The site on this Prevotella transglycosylase SLT domain-containing protein posed a mixed chemical problem: a binder had to cover hydrophobic side chains while accommodating basic residues on the helices and acidic ones in an adjoining loop. The binder here was a nanobody, numbered sequentially along its chain rather than by an antibody scheme. All structures and verdicts on binding came from computation, not experiment.

Target sequence: MMLAFVSTGANAANENDDFDWSPVVDAIIHVESRGNANARNGQYVGVLQMSPTVVKAVNQILKQKGLKRRFSLADRYSVSKSREMFEIFMSYYNPNNSIEKAIRMWKGGTGYSIRATQKYFRKVMQHIDFD

Starting nanobody: QVQLQESGGGLVQPGGSLRLSCSASGSTSNIKPMGWYRQALGKQRELVANIWRRGRTVYIDSVKGRFTISRDNAKNMVYLQMNSLKPEDTAVYFCNAVTKLYPGSDEVEEYWGQGTQVTVSS

Computed backbone of the complex, before any changes:
Amino acid sequence: MMLAFVSTGANAANENDDFDWSPVVDAIIHVESRGNANARNGQYVGVLQMSPTVVKAVNQILKQKGLKRRFSLADRYSVSKSREMFEIFMSYYNPNNSIEKAIRMWKGGTGYSIRATQKYFRKVMQHIDFD
Amino acid sequence: QVQLQESGGGLVQPGGSLRLSCSASGSTSNIKPMGWYRQALGKQRELVANIWRRGRTVYIDSVKGRFTISRDNAKNMVYLQMNSLKPEDTAVYFCNAVTKLYPGSDEVEEYWGQGTQVTVSS
Repeated sequence: MMLAFVSTGANAANENDDFDWSPVVDAIIHVESRGNANARNGQYVGVLQMSPTVVKAVNQILKQKGLKRRFSLADRYSVSKSREMFEIFMSYYNPNNSIEKAIRMWKGGTGYSIRATQKYFRKVMQHIDFD
Repeated sequence: QVQLQESGGGLVQPGGSLRLSCSASGSTSNIKPMGWYRQALGKQRELVANIWRRGRTVYIDSVKGRFTISRDNAKNMVYLQMNSLKPEDTAVYFCNAVTKLYPGSDEVEEYWGQGTQVTVSS
């Protein structure tokens, strides 16, 4: 069977695919879990220490965009699916691709306090490698 | 092992400009990002801008479009050009450098300058 036209692949749901979150996400992963995909701290799971609330928000974004794809809570244990959920989340809540907002919002939610996220933001910035 | 020395601070009126400089000496070959932080009276020290060896820059949103960070790797210098200064930019500005603890380590070391005062007041 030939897939003559499939608008699939990683970029079908990501309209801003020329922005590369990988160095920022790598630094967040280091700070959150040191790369341990099985990390668990209460309700926070996986390399990105994702809450169930973030998974729900990602699924709401997908629904609002008319897409059928959904993530499960177990998908937080998958490194690749966690990275994908991060990018979907940022595509909606951070459309200007601000690195500061991405980091603070991951710690403090969409209503983050700059003061409360200052230590976390500094720590993540120390681990970003753009070289 | 890395020593940082800032200069260029001072008193300026709102809307004015200043250029901060930072000289790095010592074991400088392994420095990856260099940057500027600031600390206003009674507040936490906050990042202003970072620059990596290959020239990528990151600014906090409150200074984007007004501040420009640049780096001269041959001279081990980093600069912060501050334009359209506002009273809320008043702070001690610190140069920062980050190295890996050793090659291949995922741990880092930070180095700080002594700070230079920037005061924006009418």

In the starting model, nanobody framework residues Tyr37, Leu47 and Ile60 lay against the target helices, CDR2 covered the end of the target chain, and CDR3 reached several polar side chains. Each candidate was compared with the baseline, meaning the best design up to that point.

## Candidate 1

The first candidate was p.Arg56His/p.Glu110Asp. In CDR2, Arg56 rested on target Phe130; in CDR3, Glu110 formed a salt bridge with target Arg122 and a hydrogen bond with Gln126.

It was superior by the score and became the baseline. His56 still lay on Phe130, Asp110 kept both polar interactions, and binder Val108 gained contact with Gln126. The shorter acid may have held the same partners with less flexibility, but neither change was tested alone.

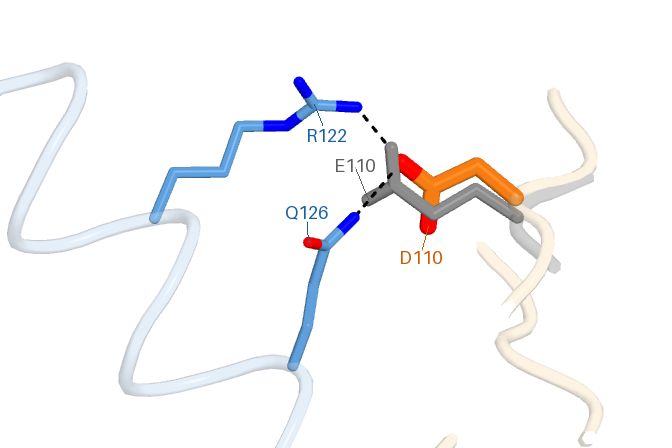
Close-up of p.Glu110Asp with target Arg122 and Gln126, showing the old side chain in gray, the new one in orange and target residues in blue. Throughout, dashed lines are the polar contacts of just the one model drawn; the text counts only contacts that most of the models share.

## Candidate 2

Next came p.Val58Pro/p.Asp110Asn. Val58 in CDR2 sat against target Ile99, Met125 and Phe130, while Asp110 paired with target Arg122 and Gln126.

The modelled interface deteriorated sharply. Pro58 lost Ile99, and Asn110 kept the hydrogen bond but not the salt bridge. Binder Gln44, Asn50 and Val108 also shed contacts. Both a distorted strand and the missing charge were plausible causes.

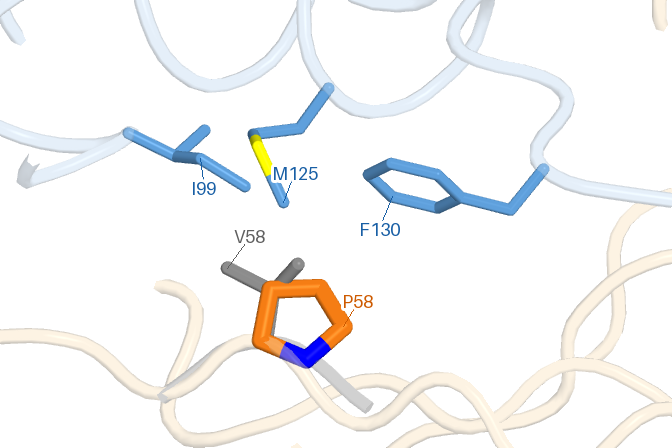
Close-up of p.Val58Pro with target Ile99, Met125 and Phe130.

## Candidate 3

In p.Arg54His/p.Val98Phe, the outgoing CDR2 arginine touched target Asp131 and hydrogen-bonded to it through its own backbone. The CDR3 valine only grazed target Gln126.

The pair was predicted to be strongly deleterious. His54 added a hydrogen bond to Asp131, Phe98 leaned on Gln126, and binder Lys32 and Asp106 gained polar contacts. However, binder Asp110 lost its bond to Gln126, and Val108 left target His127. The bulky ring may have crowded CDR3, or the acidic loop may have favored arginine.

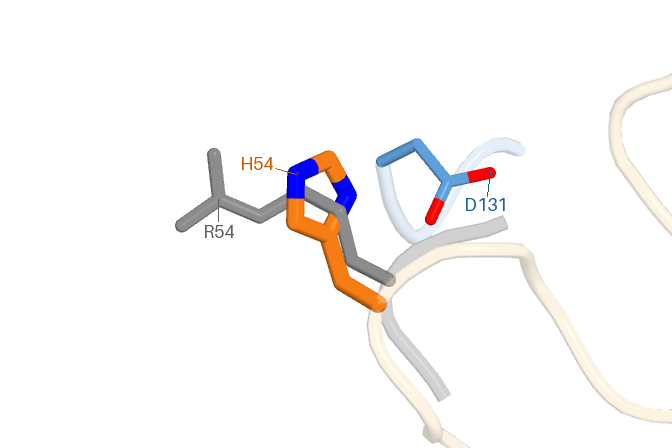
Close-up of p.Arg54His with target Asp131.

## Candidate 4

The change p.Lys100Asp reversed the charge of a CDR3 residue with no persistent target contact.

It was predicted to be neutral and was not retained. Asp100 found no partner either, which probably explained the indifference to charge.

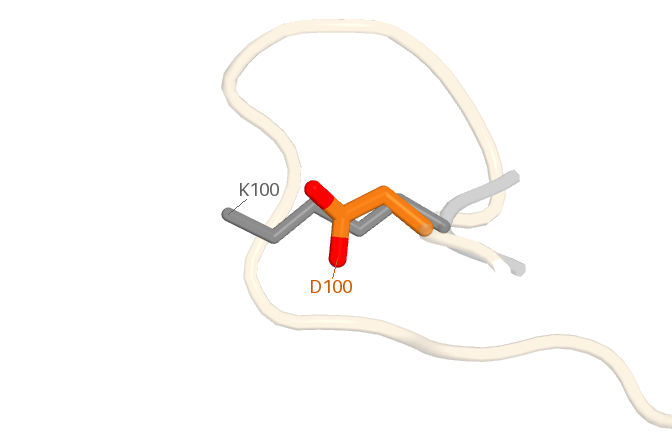
Close-up of p.Lys100Asp, with no target residue near enough to draw.

## Candidate 5

With p.Met34Ile, the change fell on a CDR1 residue that had no regular contact with the target.

The modelled interface improved, and Ile34 joined the baseline. It also stayed clear of the target, so contacts did not explain the gain. This position usually faces the nanobody core, where isoleucine might have steadied the loops.

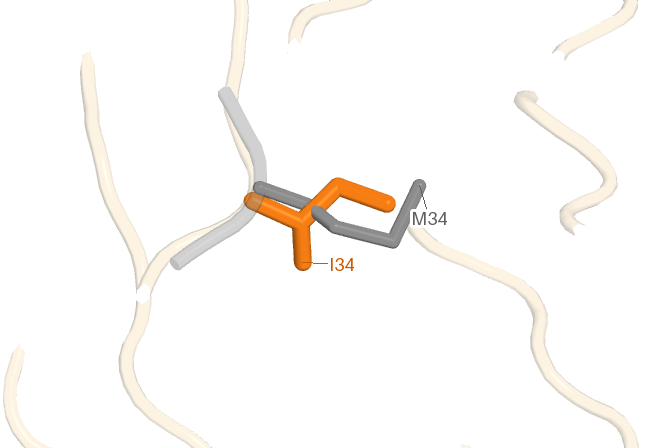
Close-up of p.Met34Ile, with no target residue within drawing range.

## Candidate 6

The changes p.Glu107Asp/p.Asp110Leu involved two CDR3 acids. In the baseline, Glu107 formed a salt bridge with target Arg34, and Asp110 engaged target Arg122 and Gln126.

This candidate was inferior by the score. Both salt bridges disappeared: Asp107 was perhaps too short to reach, and Leu110 merely rested against Gln126. Either loss could have contributed.

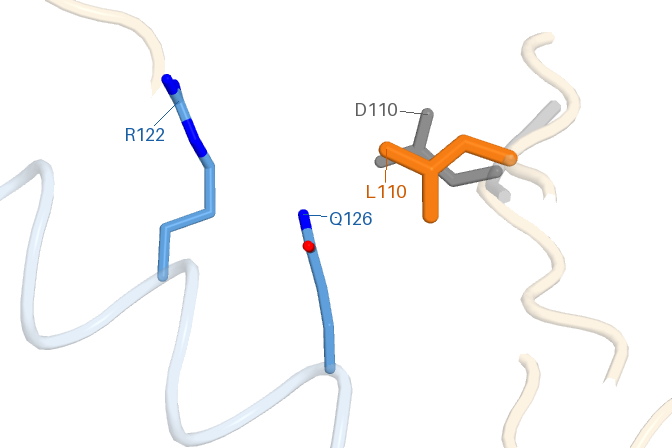
Close-up of p.Asp110Leu with target Arg122 and Gln126.

## Candidate 7

Both changes in p.Trp52Pro/p.Arg54Gly lay in CDR2. Trp52 hydrogen-bonded to the backbone of target Ile128 and covered Ile128, Phe130 and Asp131; Arg54 also held Asp131.

The score placed it far below the baseline, and no reliable binding pose emerged. The changes removed a broad aromatic surface and its hydrogen-bond donor, and probably altered the loop's shape as well.

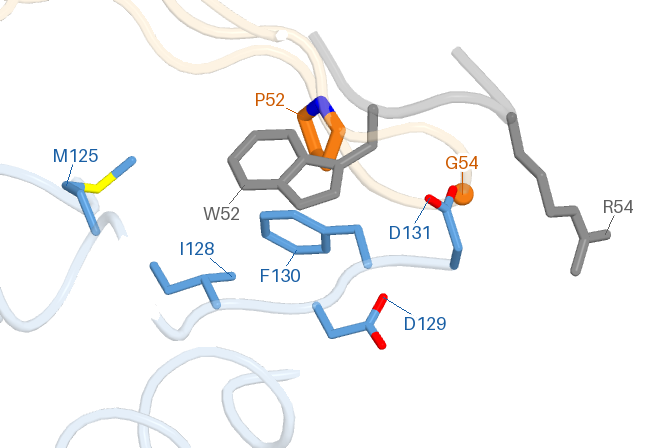
Close-up of p.Trp52Pro/p.Arg54Gly, overlaid on the earlier design's pose, with target Met125, Ile128, Asp129, Phe130 and Asp131.

## Candidate 8

The change p.Asn30Gly removed a CDR1 side chain that did not consistently touch the target.

The modelled interface was essentially unchanged, and the baseline stood. Gly30 also remained out of contact, suggesting that this side chain mattered little.

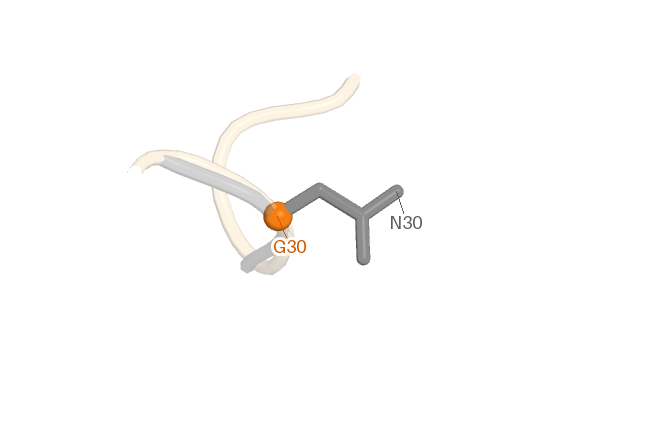
Close-up of p.Asn30Gly, with no target residue close enough to show.

## Candidate 9

This candidate carried p.Lys32Leu/p.Val58Ser. Lys32 in CDR1 brushed target Asp129 and Asp131, and Val58 sat on the target's Ile99, Met125 and Phe130 patch.

Together they were predicted to be highly deleterious, leaving the pose uncertain. A small polar serine probably suited that greasy patch poorly, though removing a positive charge beside the acidic loop could also have mattered.

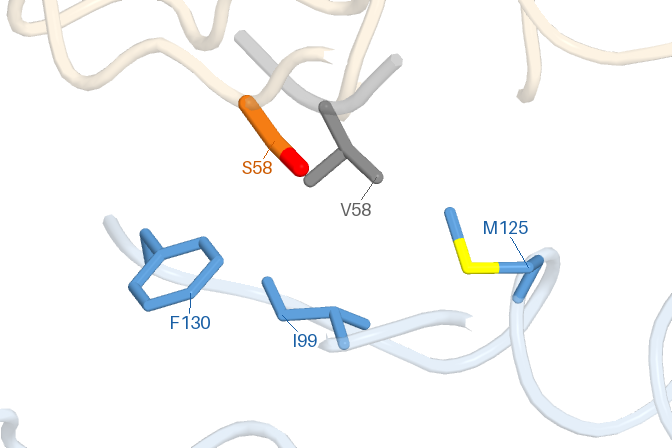
Close-up of p.Val58Ser with target Ile99, Met125 and Phe130.

## Candidate 10

In p.Pro33Thr/p.Lys100Asp, neither the original CDR1 proline nor the CDR3 lysine made lasting contact with the target.

The combination was predicted to be beneficial, and both changes were carried forward. Neither new residue made steady contact, but neighboring Lys32 gained a hydrogen bond to the backbone of target Gln126. Replacing proline may have let CDR1 adjust. The neutral result for p.Lys100Asp on an earlier baseline pointed toward Thr33, although it was never tested alone.

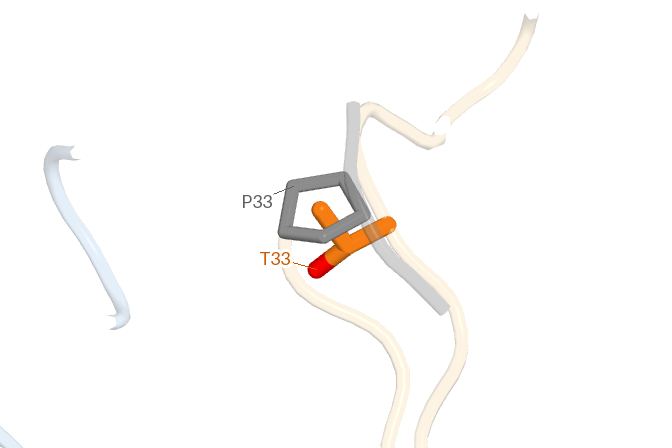
Close-up of p.Pro33Thr, with no target residue near enough to appear.

## Candidate 11

The pair p.Arg53Trp/p.Val58Phe put aromatics into CDR2. Arg53 had only marginal contact with target Asp131, whereas Val58 nestled against target Ile99, Met125 and Phe130.

By the score it was greatly inferior, and the model gave no dependable pose. Phenylalanine may have been too large for the patch, but the tryptophan could equally have disrupted the fit.

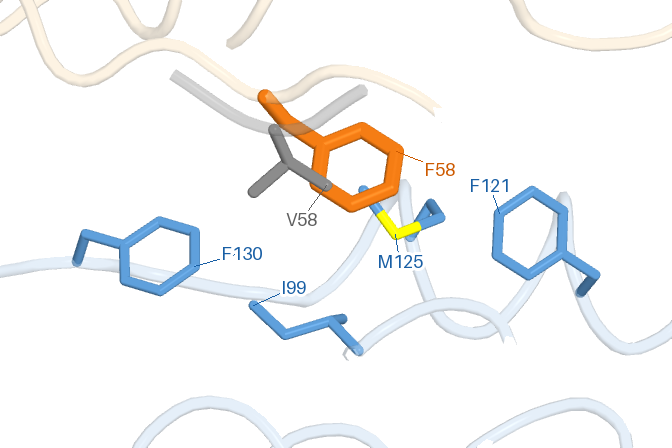
Close-up of p.Val58Phe with target Ile99, Phe121, Met125 and Phe130.

## Candidate 12

For p.Arg54Tyr/p.Val58Leu, the contacts at stake were those of Arg54 with target Asp131 and of Val58 with the hydrophobic patch.

A large deterioration of the modelled interface followed. Tyr54 touched Asp131 without the backbone hydrogen bond, and Leu58 kept Ile99 and Met125 but lost Phe130. Binder Trp52 gained contact with Met125. Hydrophobicity alone seemed insufficient to preserve the packing at 58, though the tyrosine's share of the decline was unknown.

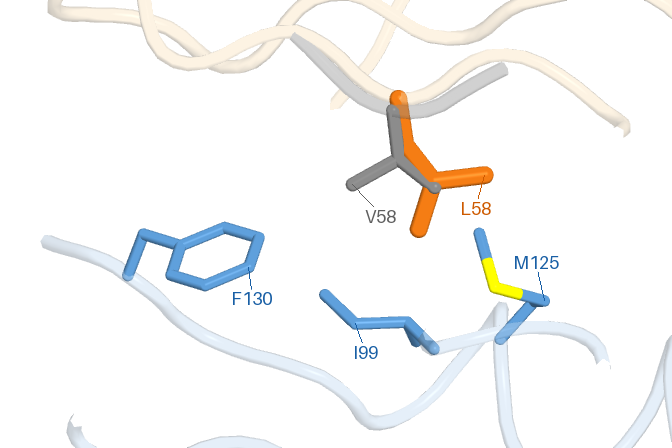
Close-up of p.Val58Leu with target Ile99, Met125 and Phe130.

## Candidate 13

The changes p.Trp52Val/p.Glu107Ser replaced the tryptophan spanning target Ile128, Phe130 and Asp131 and the glutamate paired with target Arg34.

The candidate was far inferior by the score and could not be placed with confidence. Valine offered neither the ring's area nor its hydrogen-bond donor, and serine had no charge, so two separate attachments were probably lost at once.

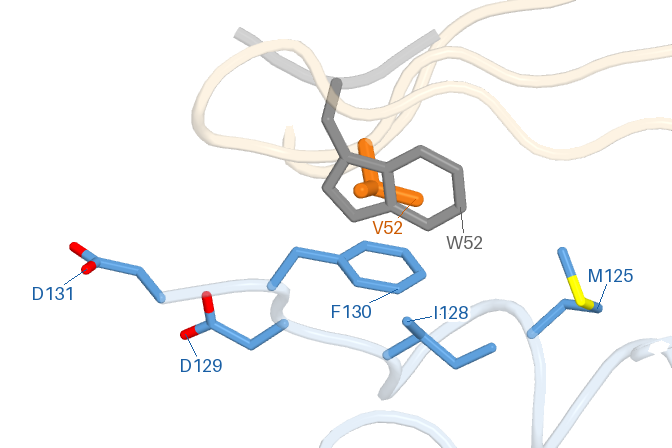
Close-up of p.Trp52Val with target Met125, Ile128, Asp129, Phe130 and Asp131.

## Candidate 14

On its own, p.Asp110Tyr replaced the acid that bridged to target Arg122 and hydrogen-bonded to Gln126.

The modelled interface deteriorated greatly. Tyr110 touched and hydrogen-bonded to Gln126, but the salt bridge was gone. Binder Lys32 also lost its bond to the Gln126 backbone, and Val108 lost target His127. A hydrogen bond apparently could not substitute for the charge, and the ring may have displaced its neighbors.

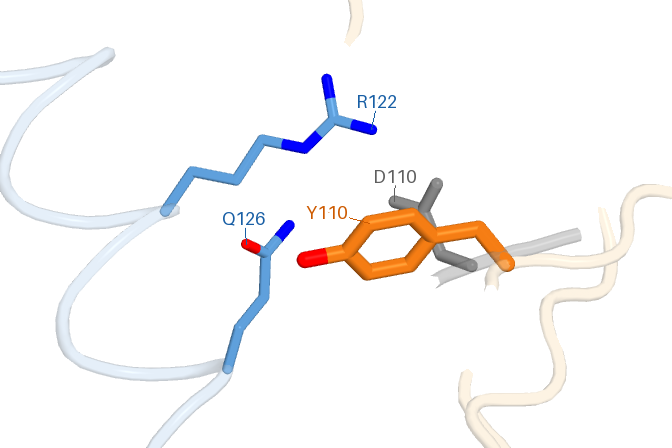
Close-up of p.Asp110Tyr with target Arg122 and Gln126.

## Candidate 15

In p.Arg54His/p.Asp110Lys, the original residues were the binder's partners for target Asp131 and for target Arg122 and Gln126, respectively.

The predicted effect was severely deleterious. His54 preserved the contacts with Asp131, whereas Lys110 only lay against Gln126, without either polar interaction. That made the charge reversal the likelier cause.

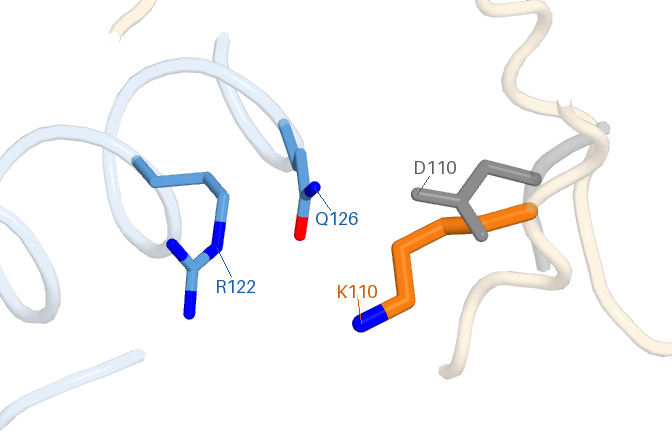
Close-up of p.Asp110Lys, from the paired change, with target Arg122 and Gln126.

## Candidate 16

Here p.Asp110Lys was made alone, replacing the same partner of target Arg122 and Gln126.

It was much inferior to the baseline by the score. Lys110 again touched only Gln126, so this change sufficed for a large decline without His54. The likely reason was the lost salt bridge, possibly compounded by a positive charge near Arg122.

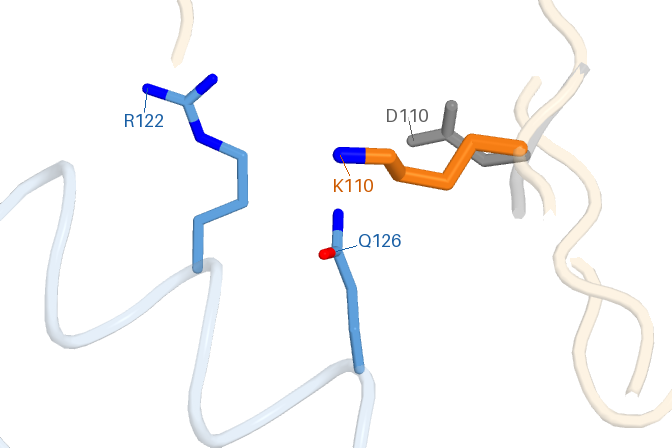
Close-up of p.Asp110Lys, as a single change, with target Arg122 and Gln126.

## The resulting design

Candidate 10 was the best overall, carrying p.Pro33Thr/p.Met34Ile/p.Arg56His/p.Lys100Asp/p.Glu110Asp. It was far superior to the starting nanobody by the score, with a confidently predicted interface.

Final nanobody: QVQLQESGGGLVQPGGSLRLSCSASGSTSNIKTIGWYRQALGKQRELVANIWRRGHTVYIDSVKGRFTISRDNAKNMVYLQMNSLKPEDTAVYFCNAVTDLYPGSDEVEDYWGQGTQVTVSS

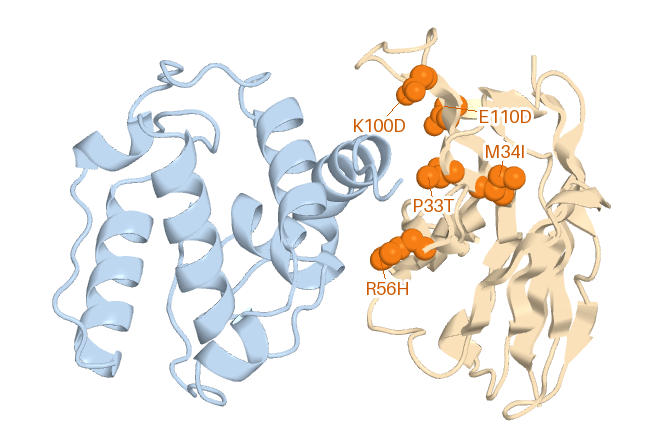
The whole final complex, with the target in pale blue, the binder in pale orange and side chains that differ from the start as orange spheres.

## What the predictions favored

The clearest preference was for an acid at binder position 110, facing target Arg122 and Gln126. Aspartate was retained and glutamate made the same polar interactions, while every candidate with a neutral or positive residue there was inferior. Binder Glu107 supplied another salt bridge, to target Arg34.

On the hydrophobic side, the predictions favored compact Val58 against target Ile99, Met125 and Phe130, and Trp52 across Ile128 and Phe130, with Arg54 beside Asp131 and His56 on Phe130. Candidates replacing Trp52, Arg54 or Val58 all fared much worse, though always with two changes at once. The framework contacts, including Leu47 and Ile60 on target Phe121, persisted but were never varied.

Away from direct contact, the models favored Ile34 and, less certainly, Thr33 in CDR1, with Lys32 bonded to the target backbone. They argued against losing the salt bridges, shrinking Trp52, or crowding the interface with new aromatic rings.